# Designing a nanobody against an anti-sigma factor antagonist

The target was an anti-sigma factor antagonist from Pseudomonadota, and the binder was a nanobody.

Target sequence: MKLNHKDFNGARLVTVCEDRIDAVCAIQFKDEMRKLTDEGPNRVVLDMSQVQFLDSSGLGAVVAVLKAKKSEQSLELASLQPAVHKVFRLTRMDTVFSIHDDATAAIESVANAS

Starting nanobody: QVQLQESGGGLVQPGGSLRLSCAASGFTINTSVMYWVRQAPEKGLEWVSTIMARIGFEYYADSVKGRFTVSRDNAKNTLYLQMNSLKPEDAAQYYCAKLRESPDGPVEEYRGQGTQVTVSS

A model of the two together, with the target as the first chain:
């Protein structure tokens, strides 16, 4: 599981550099995300633009990262492909997360977030 | 084969309680993302609750929060929906569902036949 990150405008952009988050890599994803969220800005935006497939284990891993965060921190999602977005919509996890159309726009527009 | 069978519906008075059951076969509830939806005659499907048992995560629609509780019995591979303080607006056909993910196909859901909840004075 490869995750890249950069910090911009008080937020950390984490990019998933894999085409899948599934049962094979869900534990590693969770562990790597915890490292990236333990030190750094409170706002984390996860760029999922490369992710083509997300199963129940992958969804559980993303939600587990959210559950493990401190109350002052946020985990937001961005650039979900249609099939992946449907997983969130069916389970109404789309109301648990803030989901942006574009990861770069989300990071650049932090001053306008309400 | 994946199968879901809801039961436990019935007629109750406002303020009453019911517990719905969702018996599952062909997969393990503990490792799945499960959810409850309901459908009233004049409305489309309304999401009620999602449970991710392995990570201890439960999430509820605002309209049922504090009144409904989801739980499971892993030995029986059965999901439950405890519904308390029932209101007329809770009357609906209730379904349990799980995600059906295919590596190369569209995301779909498995949904049972449903069980009817009627709330009348």
């Amino acid at each position: 599981m490869k995750l890249n990150h950069k910090d911009f405008n008080g937020a950390r952009l984490v990019t998933v550099c894999e085409d899948r988050i599934d049962a094979v890599c869900a534990i590693q994803f969770k562990d790597e995300m915890r490292k990236l969220t333990d030190e750094g800005p409170n706002r984390v935006v996860l760029d999922m633009s490369q992710v083509q497939f997300l199963d129940s284990s992958g969804l559980g891993a993303v939600v587990a990262v959210l559950k493990a965060k401190k109350s002052e921190q946020s985990l937001e999602l961005a650039s979900l492909q249609p099939a992946v977005h449907k997983v969130f919509r069916l389970t109404r996890m789309d109301t648990v997360f803030s989901i942006h159309d574009d990861a770069t726009a989300a990071i650049e527009s932090v001053a306008n977030a309400s | 084969q994946v199968q879901l069978q809801e039961s436990g519906g019935g007629l109750v008075q406002p303020g009453g309680s019911l517990r719905l059951s969702c018996a599952a076969s062909g997969f393990t509830i503990n490792t799945s993302v499960m959810y409850w939806v309901r459908q009233a005659p004049e409305k489309g499907l309304e999401w009620v609750s999602t449970i991710m048992a392995r990570i201890g995560f439960e999430y509820y629609a605002d309209s049922v929060k504090g009144r409904f509780t989801v739980s499971r019995d892993n030995a029986k591979n059965t999901l439950y929906l405890q519904m308390n303080s029932l209101k007329p607006e809770d009357a609906a056909q209730y379904y349990c569902a799980k995600l059906r993910e295919s590596p190369d196909g569209p995301v779909e859901e498995y949904r049972g036949q449903g069980t009817q909840v009627t709330v009348s004075s």

The target's site combined helical residues, including L59, V63, K67, K86, V87, L90, T91 and M93, with loop residues such as F53, D55 and R92. Numbering is sequential along each chain and follows no antibody scheme. All structures and binding effects here were model predictions, so experiments might show something different.

Candidate 1 made the edits L99->K and P103->E in the binder's CDR3 loop. L99 had rested on target L90 and T91, while P103 had grazed R20 and F53. The model estimated that the pair greatly diminished binding. E103 formed a salt bridge with target R20, but K99 left L90 for V87. Burying lysine's charge may have cost more than the bridge repaid.

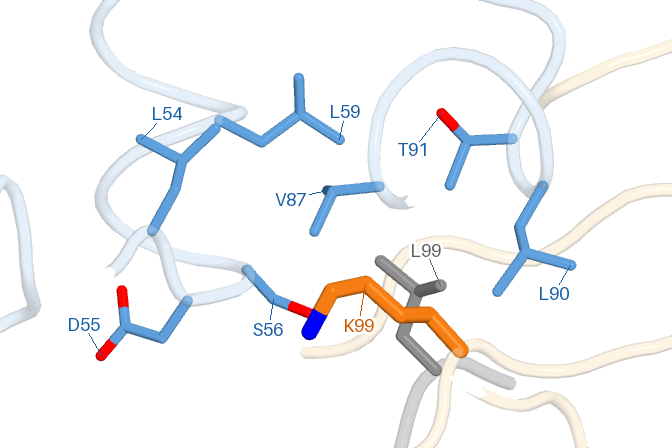
L99->K near target V87, L90 and T91, with the old side chain gray, the new one orange and target residues blue. Only one of the repeated predictions is pictured each time, with dashes for its possible hydrogen bonds; some don't hold up in repeat predictions, and the text doesn't count them.

Candidate 2 combined I55->Y in CDR2 with V107->Q in CDR3. I55 had touched target G60, V63 and A64, and V107 had touched A83, K86 and V87. Against the starting design, the variant lost on predicted affinity. Y55 gave up target V63, while Q107 traded packing on A83 and K86 for F53. Both sites may have suited compact nonpolar residues better.

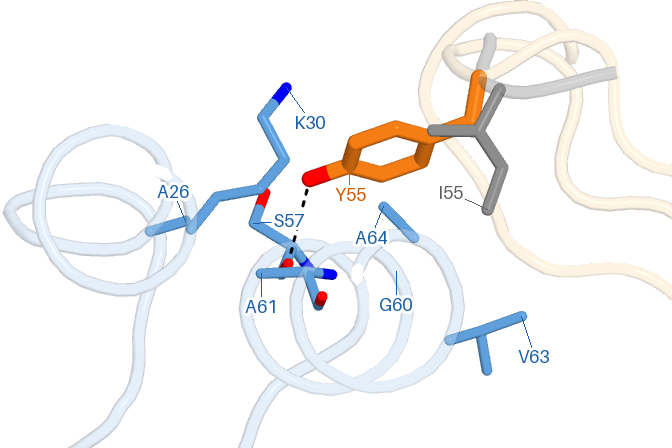
I55->Y beside target G60, V63 and A64.

Candidate 3 paired V33->L in CDR1 with V107->I. V33 had contacted target S56, L59 and T91, and V107 the helix around K86. The variant looked like a worse binder in the model. L33 lost target S56, and I107 shifted toward F53, suggesting little room for even one extra carbon at one or both sites.

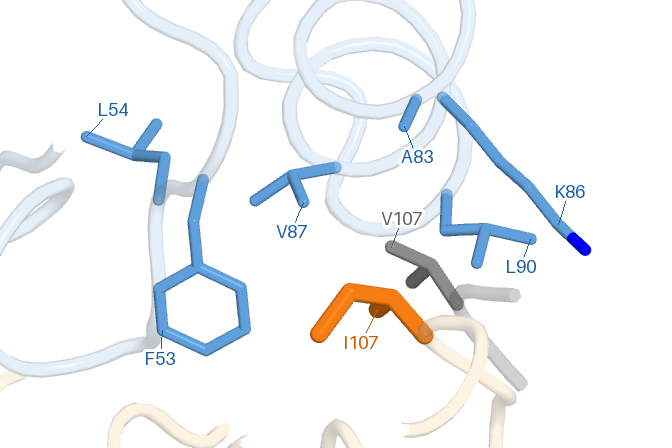
V107->I among target F53, A83, K86 and V87.

Candidate 4 introduced M52->I in CDR2 and E101->V in CDR3. M52 had met target L59, V63 and M93, while E101 had touched D55 and hydrogen-bonded to S56. The pair was predicted to enhance affinity and was carried forward. I52 kept only target V63, and V101 lay against F53 and D55. Removing a negative charge beside an aspartate plausibly helped, though neither edit was tested alone.

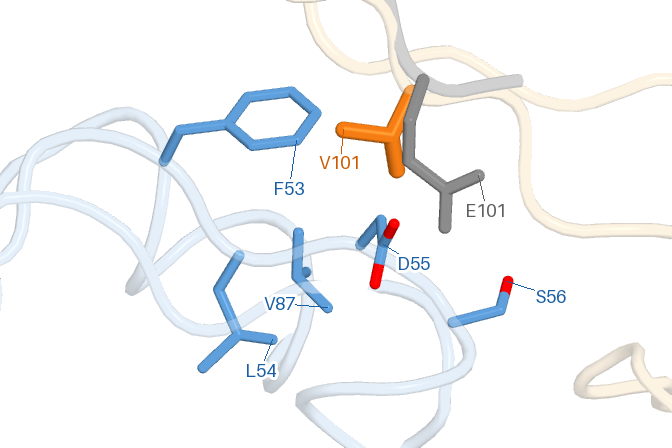
E101->V beside target F53, D55 and S56.

Candidate 5 tried T50->S and I55->W in CDR2. T50 had touched target M93 and hydrogen-bonded to the T91 backbone, while I55 had covered V63 and A64. After these edits, computed affinity was much lower. S50 kept its bond but lost target M93, and W55 reached K30 while losing the backbone bond to K67. Tryptophan's bulk may have displaced the loop.

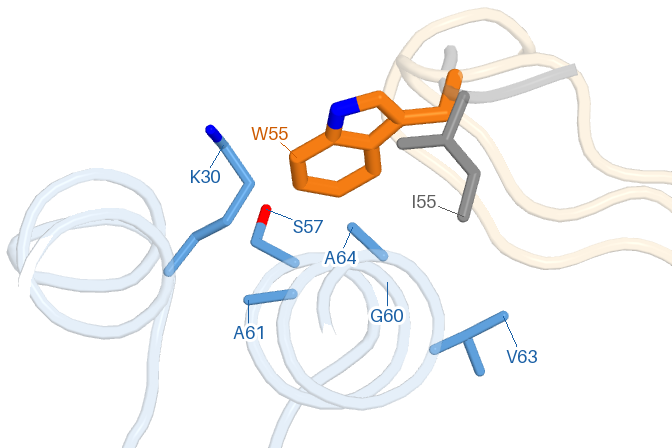
I55->W near target K30, G60, A61 and A64.

Candidate 6 carried V101->W and V107->Q, replacing valines that had met target F53 and D55, and the K86 helix, respectively. The model estimated sharply reduced binding. W101 spread across target L54, D55, S56 and V87, while Q107 retained only a backbone bond to K86. Crowding or lost packing probably outweighed the new contacts.

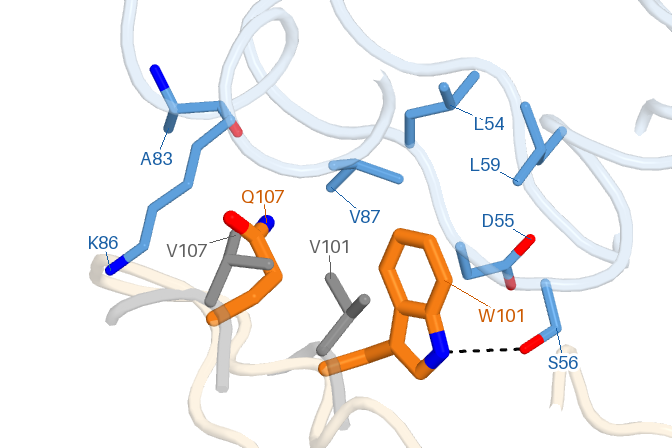
V101->W and V107->Q with target D55, S56, K86 and V87.

Candidate 7 made V33->T and V107->Y. V33 had sat against target S56, L59 and T91, and V107 against A83, K86 and V87. Against the best design so far, it lost on modelled affinity. Both new residues added hydrogen bonds, but T33 lost target L59 and Y107 stopped packing against K86. The bonds apparently did not make up for the nonpolar fit.

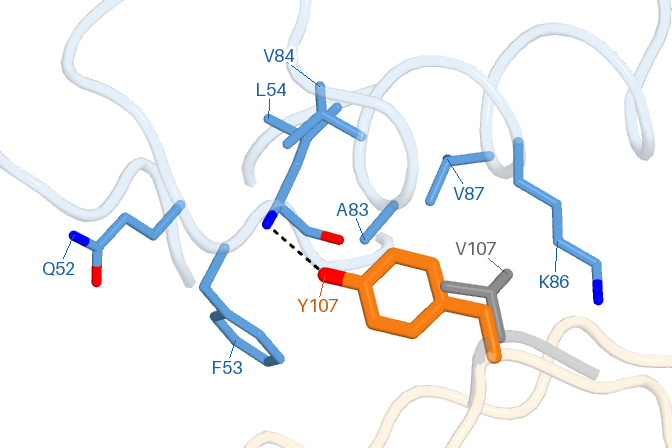
V107->Y near target F53, L54, K86 and V87.

Candidate 8 joined F57->W in CDR2 to V107->H. F57 had lain on target V63, M93 and V96, and V107 on the K86 helix. It looked like a weaker binder in the prediction. W57 exchanged target M93 and V96 for K67, and H107 leaned toward F53. Neighbouring CDR2 residues lost hydrogen bonds, so the larger rings may have unsettled the fit.

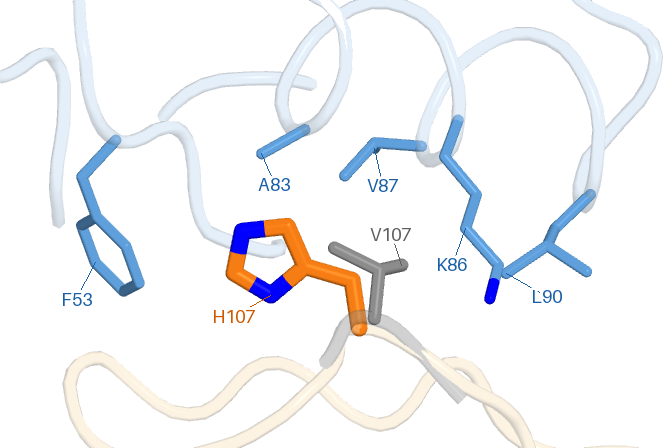
V107->H among target F53, A83, K86 and V87.

Candidate 9 tested Y35->V in CDR1 and S102->Y in CDR3. Y35 had pressed on target L90 and T91, whereas S102 had only brushed F53. The model classed the pair as strongly affinity-lowering. V35 hardly reached tyrosine's former partners and Y102 gained nothing, which suggested that the ring at binder position 35 had filled useful space.

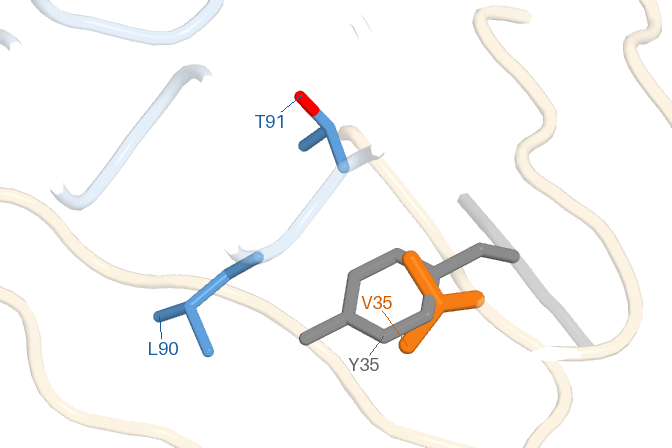
Y35->V opposite target L90 and T91.

Candidate 10 combined V33->L, at the contact with target S56, L59 and T91, and V107->G, at the K86 helix. Afterward, predicted affinity was far lower. L33 lost target T91, and G107 scarcely met K86. Glycine probably left a gap and loosened the loop.

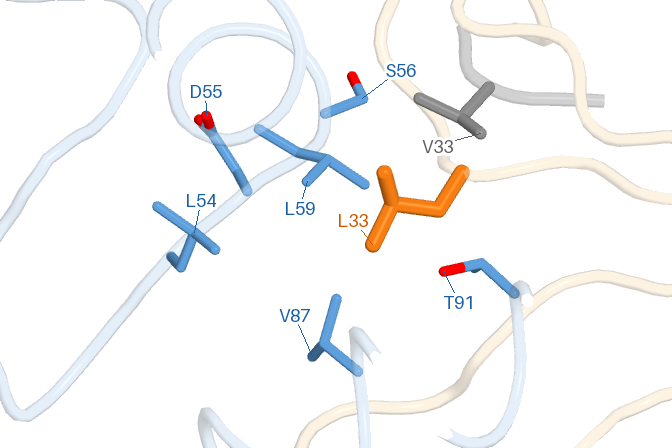
V33->L near target S56, L59 and T91.

Candidate 11 applied Y35->F and L99->K to residues that had both touched target L90 and T91. The model estimated a large drop in binding. F35 kept only target T91, K99 merely skimmed L90, and binder V33 lost its contacts. A buried charge was again a plausible cause, although the missing hydroxyl could also have mattered.

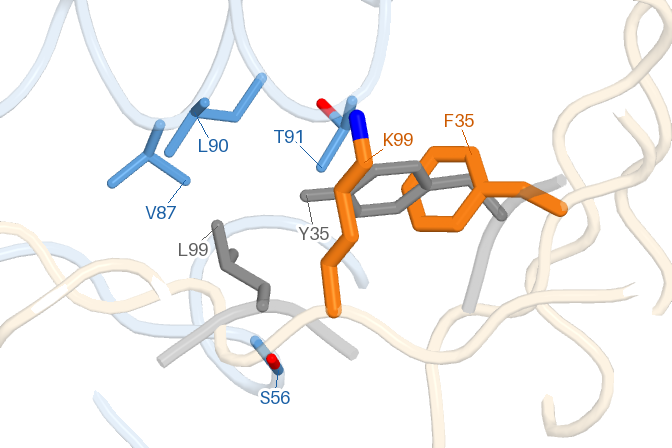
L99->K and Y35->F beside target V87, L90 and T91.

Candidate 12 introduced F57->R and P103->D. F57 had covered target V63, M93 and V96, and P103 had touched F53. Against the best design so far, it lost heavily on predicted affinity. The model could not place it reliably, leaving the new contacts unknown, but arginine seemed ill suited to that hydrophobic patch.

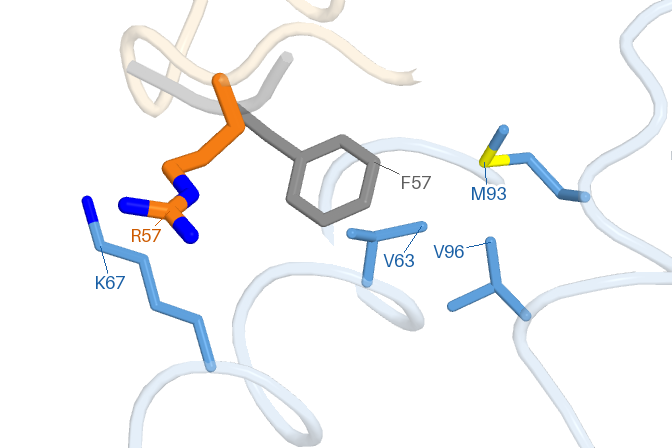
F57->R with target V63, K67, M93 and V96.

Candidate 13 paired G56->D in CDR2 with V107->P. G56 had made a backbone hydrogen bond to target K67, and V107 had rested on A83, K86 and V87. The variant looked like a better binder in the model and became the best design so far. Its unchanged contacts did not explain the gain. Proline may have stiffened CDR3, or aspartate may have attracted target K67.

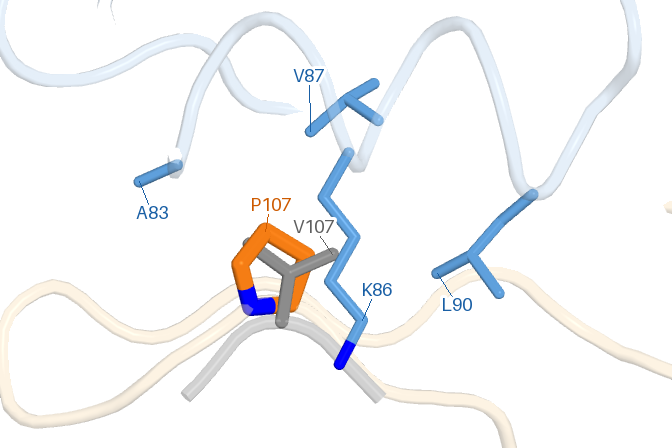
V107->P against target A83, K86 and V87.

Candidate 14 made I55->V and V101->T. I55 had touched target V63 and A64, and V101 had touched F53 and D55. The pair was predicted to roughly preserve affinity and was not kept. V55 lost target A64 but held V63 and the backbone bond to K67. T101 kept valine's partners, probably because the two have similar shapes.

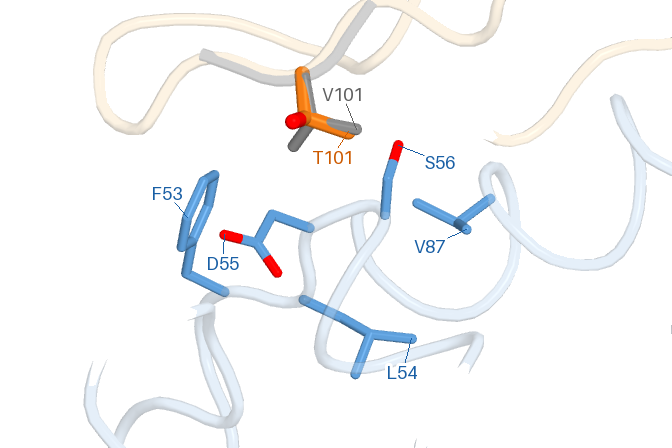
V101->T beside target F53 and D55.

Candidate 15 tried Y35->H and S102->K. Y35 had leaned on target L90 and T91, while S102 had hardly reached F53. After the edits, modelled affinity was much lower. H35 only grazed tyrosine's partners and K102 added nothing, again suggesting that binder position 35 needed tyrosine's reach.

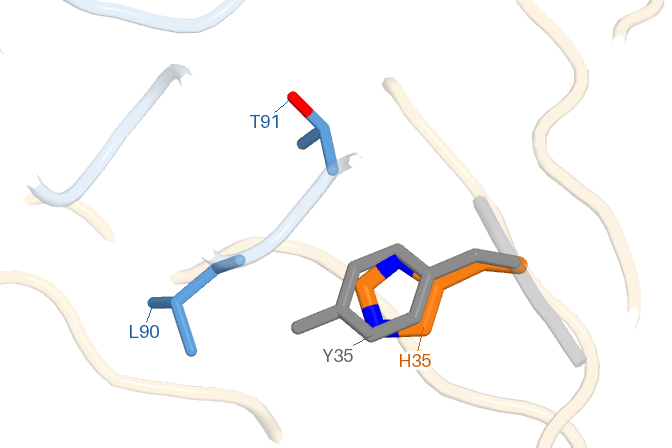
Y35->H opposite target L90 and T91.

Candidate 16 combined R54->S in CDR2 with V101->T. R54 had lacked a steady partner, and V101 had met target F53 and D55. The model estimated essentially unchanged binding, and neither edit was retained. S54 stayed out of contact and T101 preserved the packing, so the interface apparently had little to adjust to.

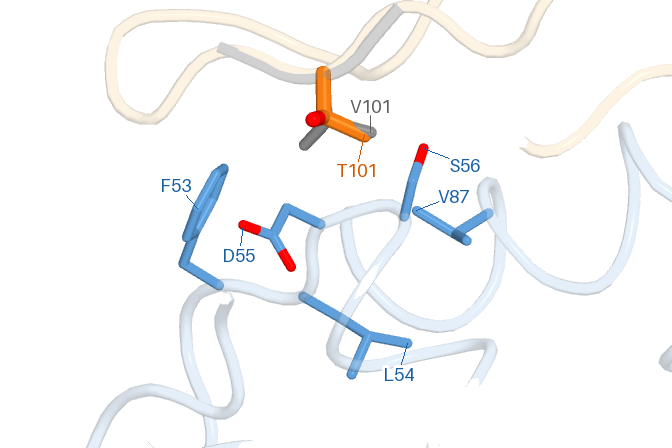
V101->T near target F53, D55 and S56.

Candidate 17 carried V33->R and I55->M. V33 had nestled against target S56, L59 and T91, and I55 against V63 and A64. It fell far behind the best design so far on predicted affinity. No dependable bound arrangement emerged, so a clash from the long, charged arginine was only a guess.

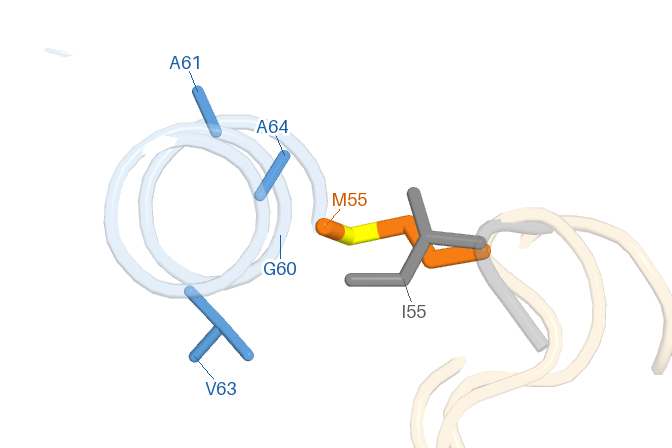
I55->M near target G60, V63 and A64, with the variant overlaid on the earlier design's pose.

Candidate 18 tested I55->V with D104->Y in CDR3. I55 had contacted target V63 and A64, while D104 had no lasting contact. It looked neither better nor worse in the model and was set aside. V55 moved to target G60 but kept its backbone bond to K67, and Y104 remained unengaged, which probably explained the tie.

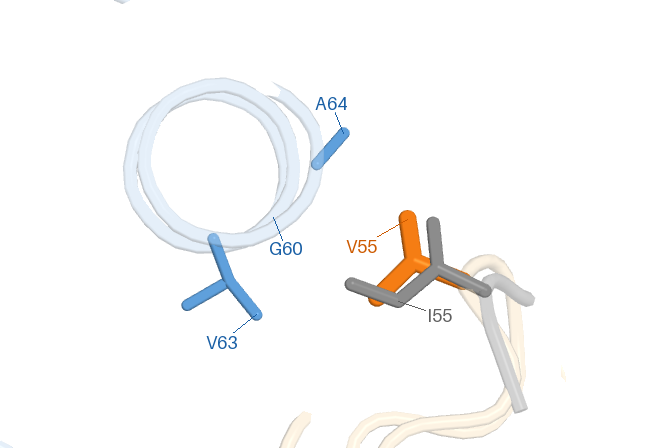
I55->V beside target G60, V63 and A64.

Candidate 19 made I52->L and Y59->F in CDR2. I52 had touched only target V63, while Y59 had met M93 and V96 and hydrogen-bonded to T95. The pair was predicted to enhance affinity and was kept. L52 added target L59 and M93, and F59 gave up the T95 bond but gained R92. Fuller nonpolar packing seemed responsible, though the credit could not be divided.

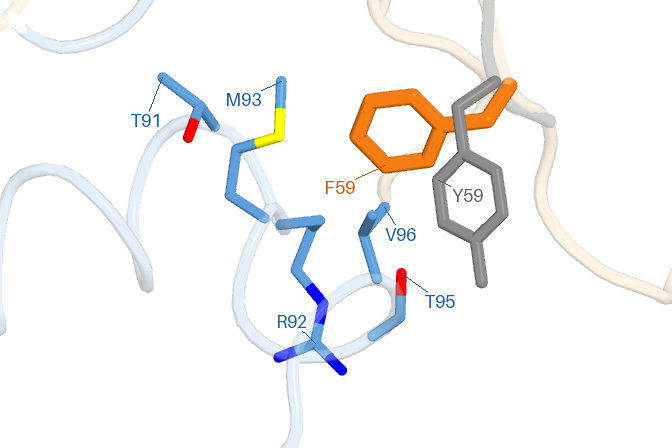
Y59->F among target R92, M93, T95 and V96.

Candidate 19 was the best overall and was predicted to bind far better than the start. It carried M52->L, G56->D, Y59->F, E101->V and V107->P, and its interface was modelled with confidence.

Final nanobody: QVQLQESGGGLVQPGGSLRLSCAASGFTINTSVMYWVRQAPEKGLEWVSTILARIDFEFYADSVKGRFTVSRDNAKNTLYLQMNSLKPEDAAQYYCAKLRVSPDGPPEEYRGQGTQVTVSS

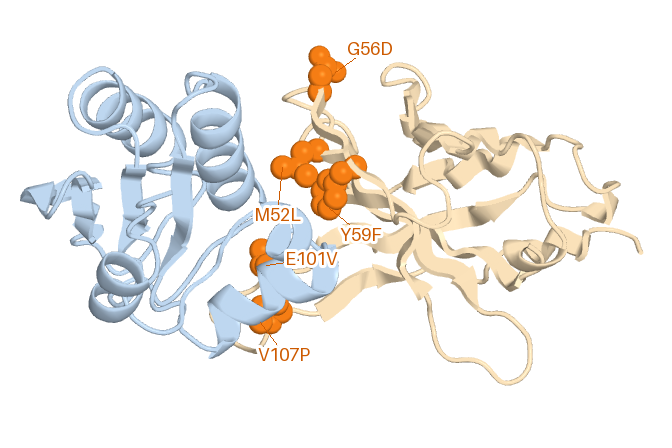
The final complex, with the target pale blue, the binder pale orange and side chains that differ from the start as orange spheres.

The predictions favored closely fitted nonpolar side chains, although paired edits left each position's role an inference. Binder L52, I55, F57 and F59 covered the target patch around V63 and M93, with framework W47 on target R92. Binder V33, Y35 and L99 surrounded target T91, whose backbone accepted a hydrogen bond from binder T50. In CDR3, the model preferred a small uncharged residue at 101, facing target F53 and D55, and compact proline or valine at 107, facing the K86 helix. It disfavored designs with charges at binder positions 33, 57 or 99, large rings at 55, 101 or 107, glycine or longer side chains at 107, or any tested replacement of V33 or Y35.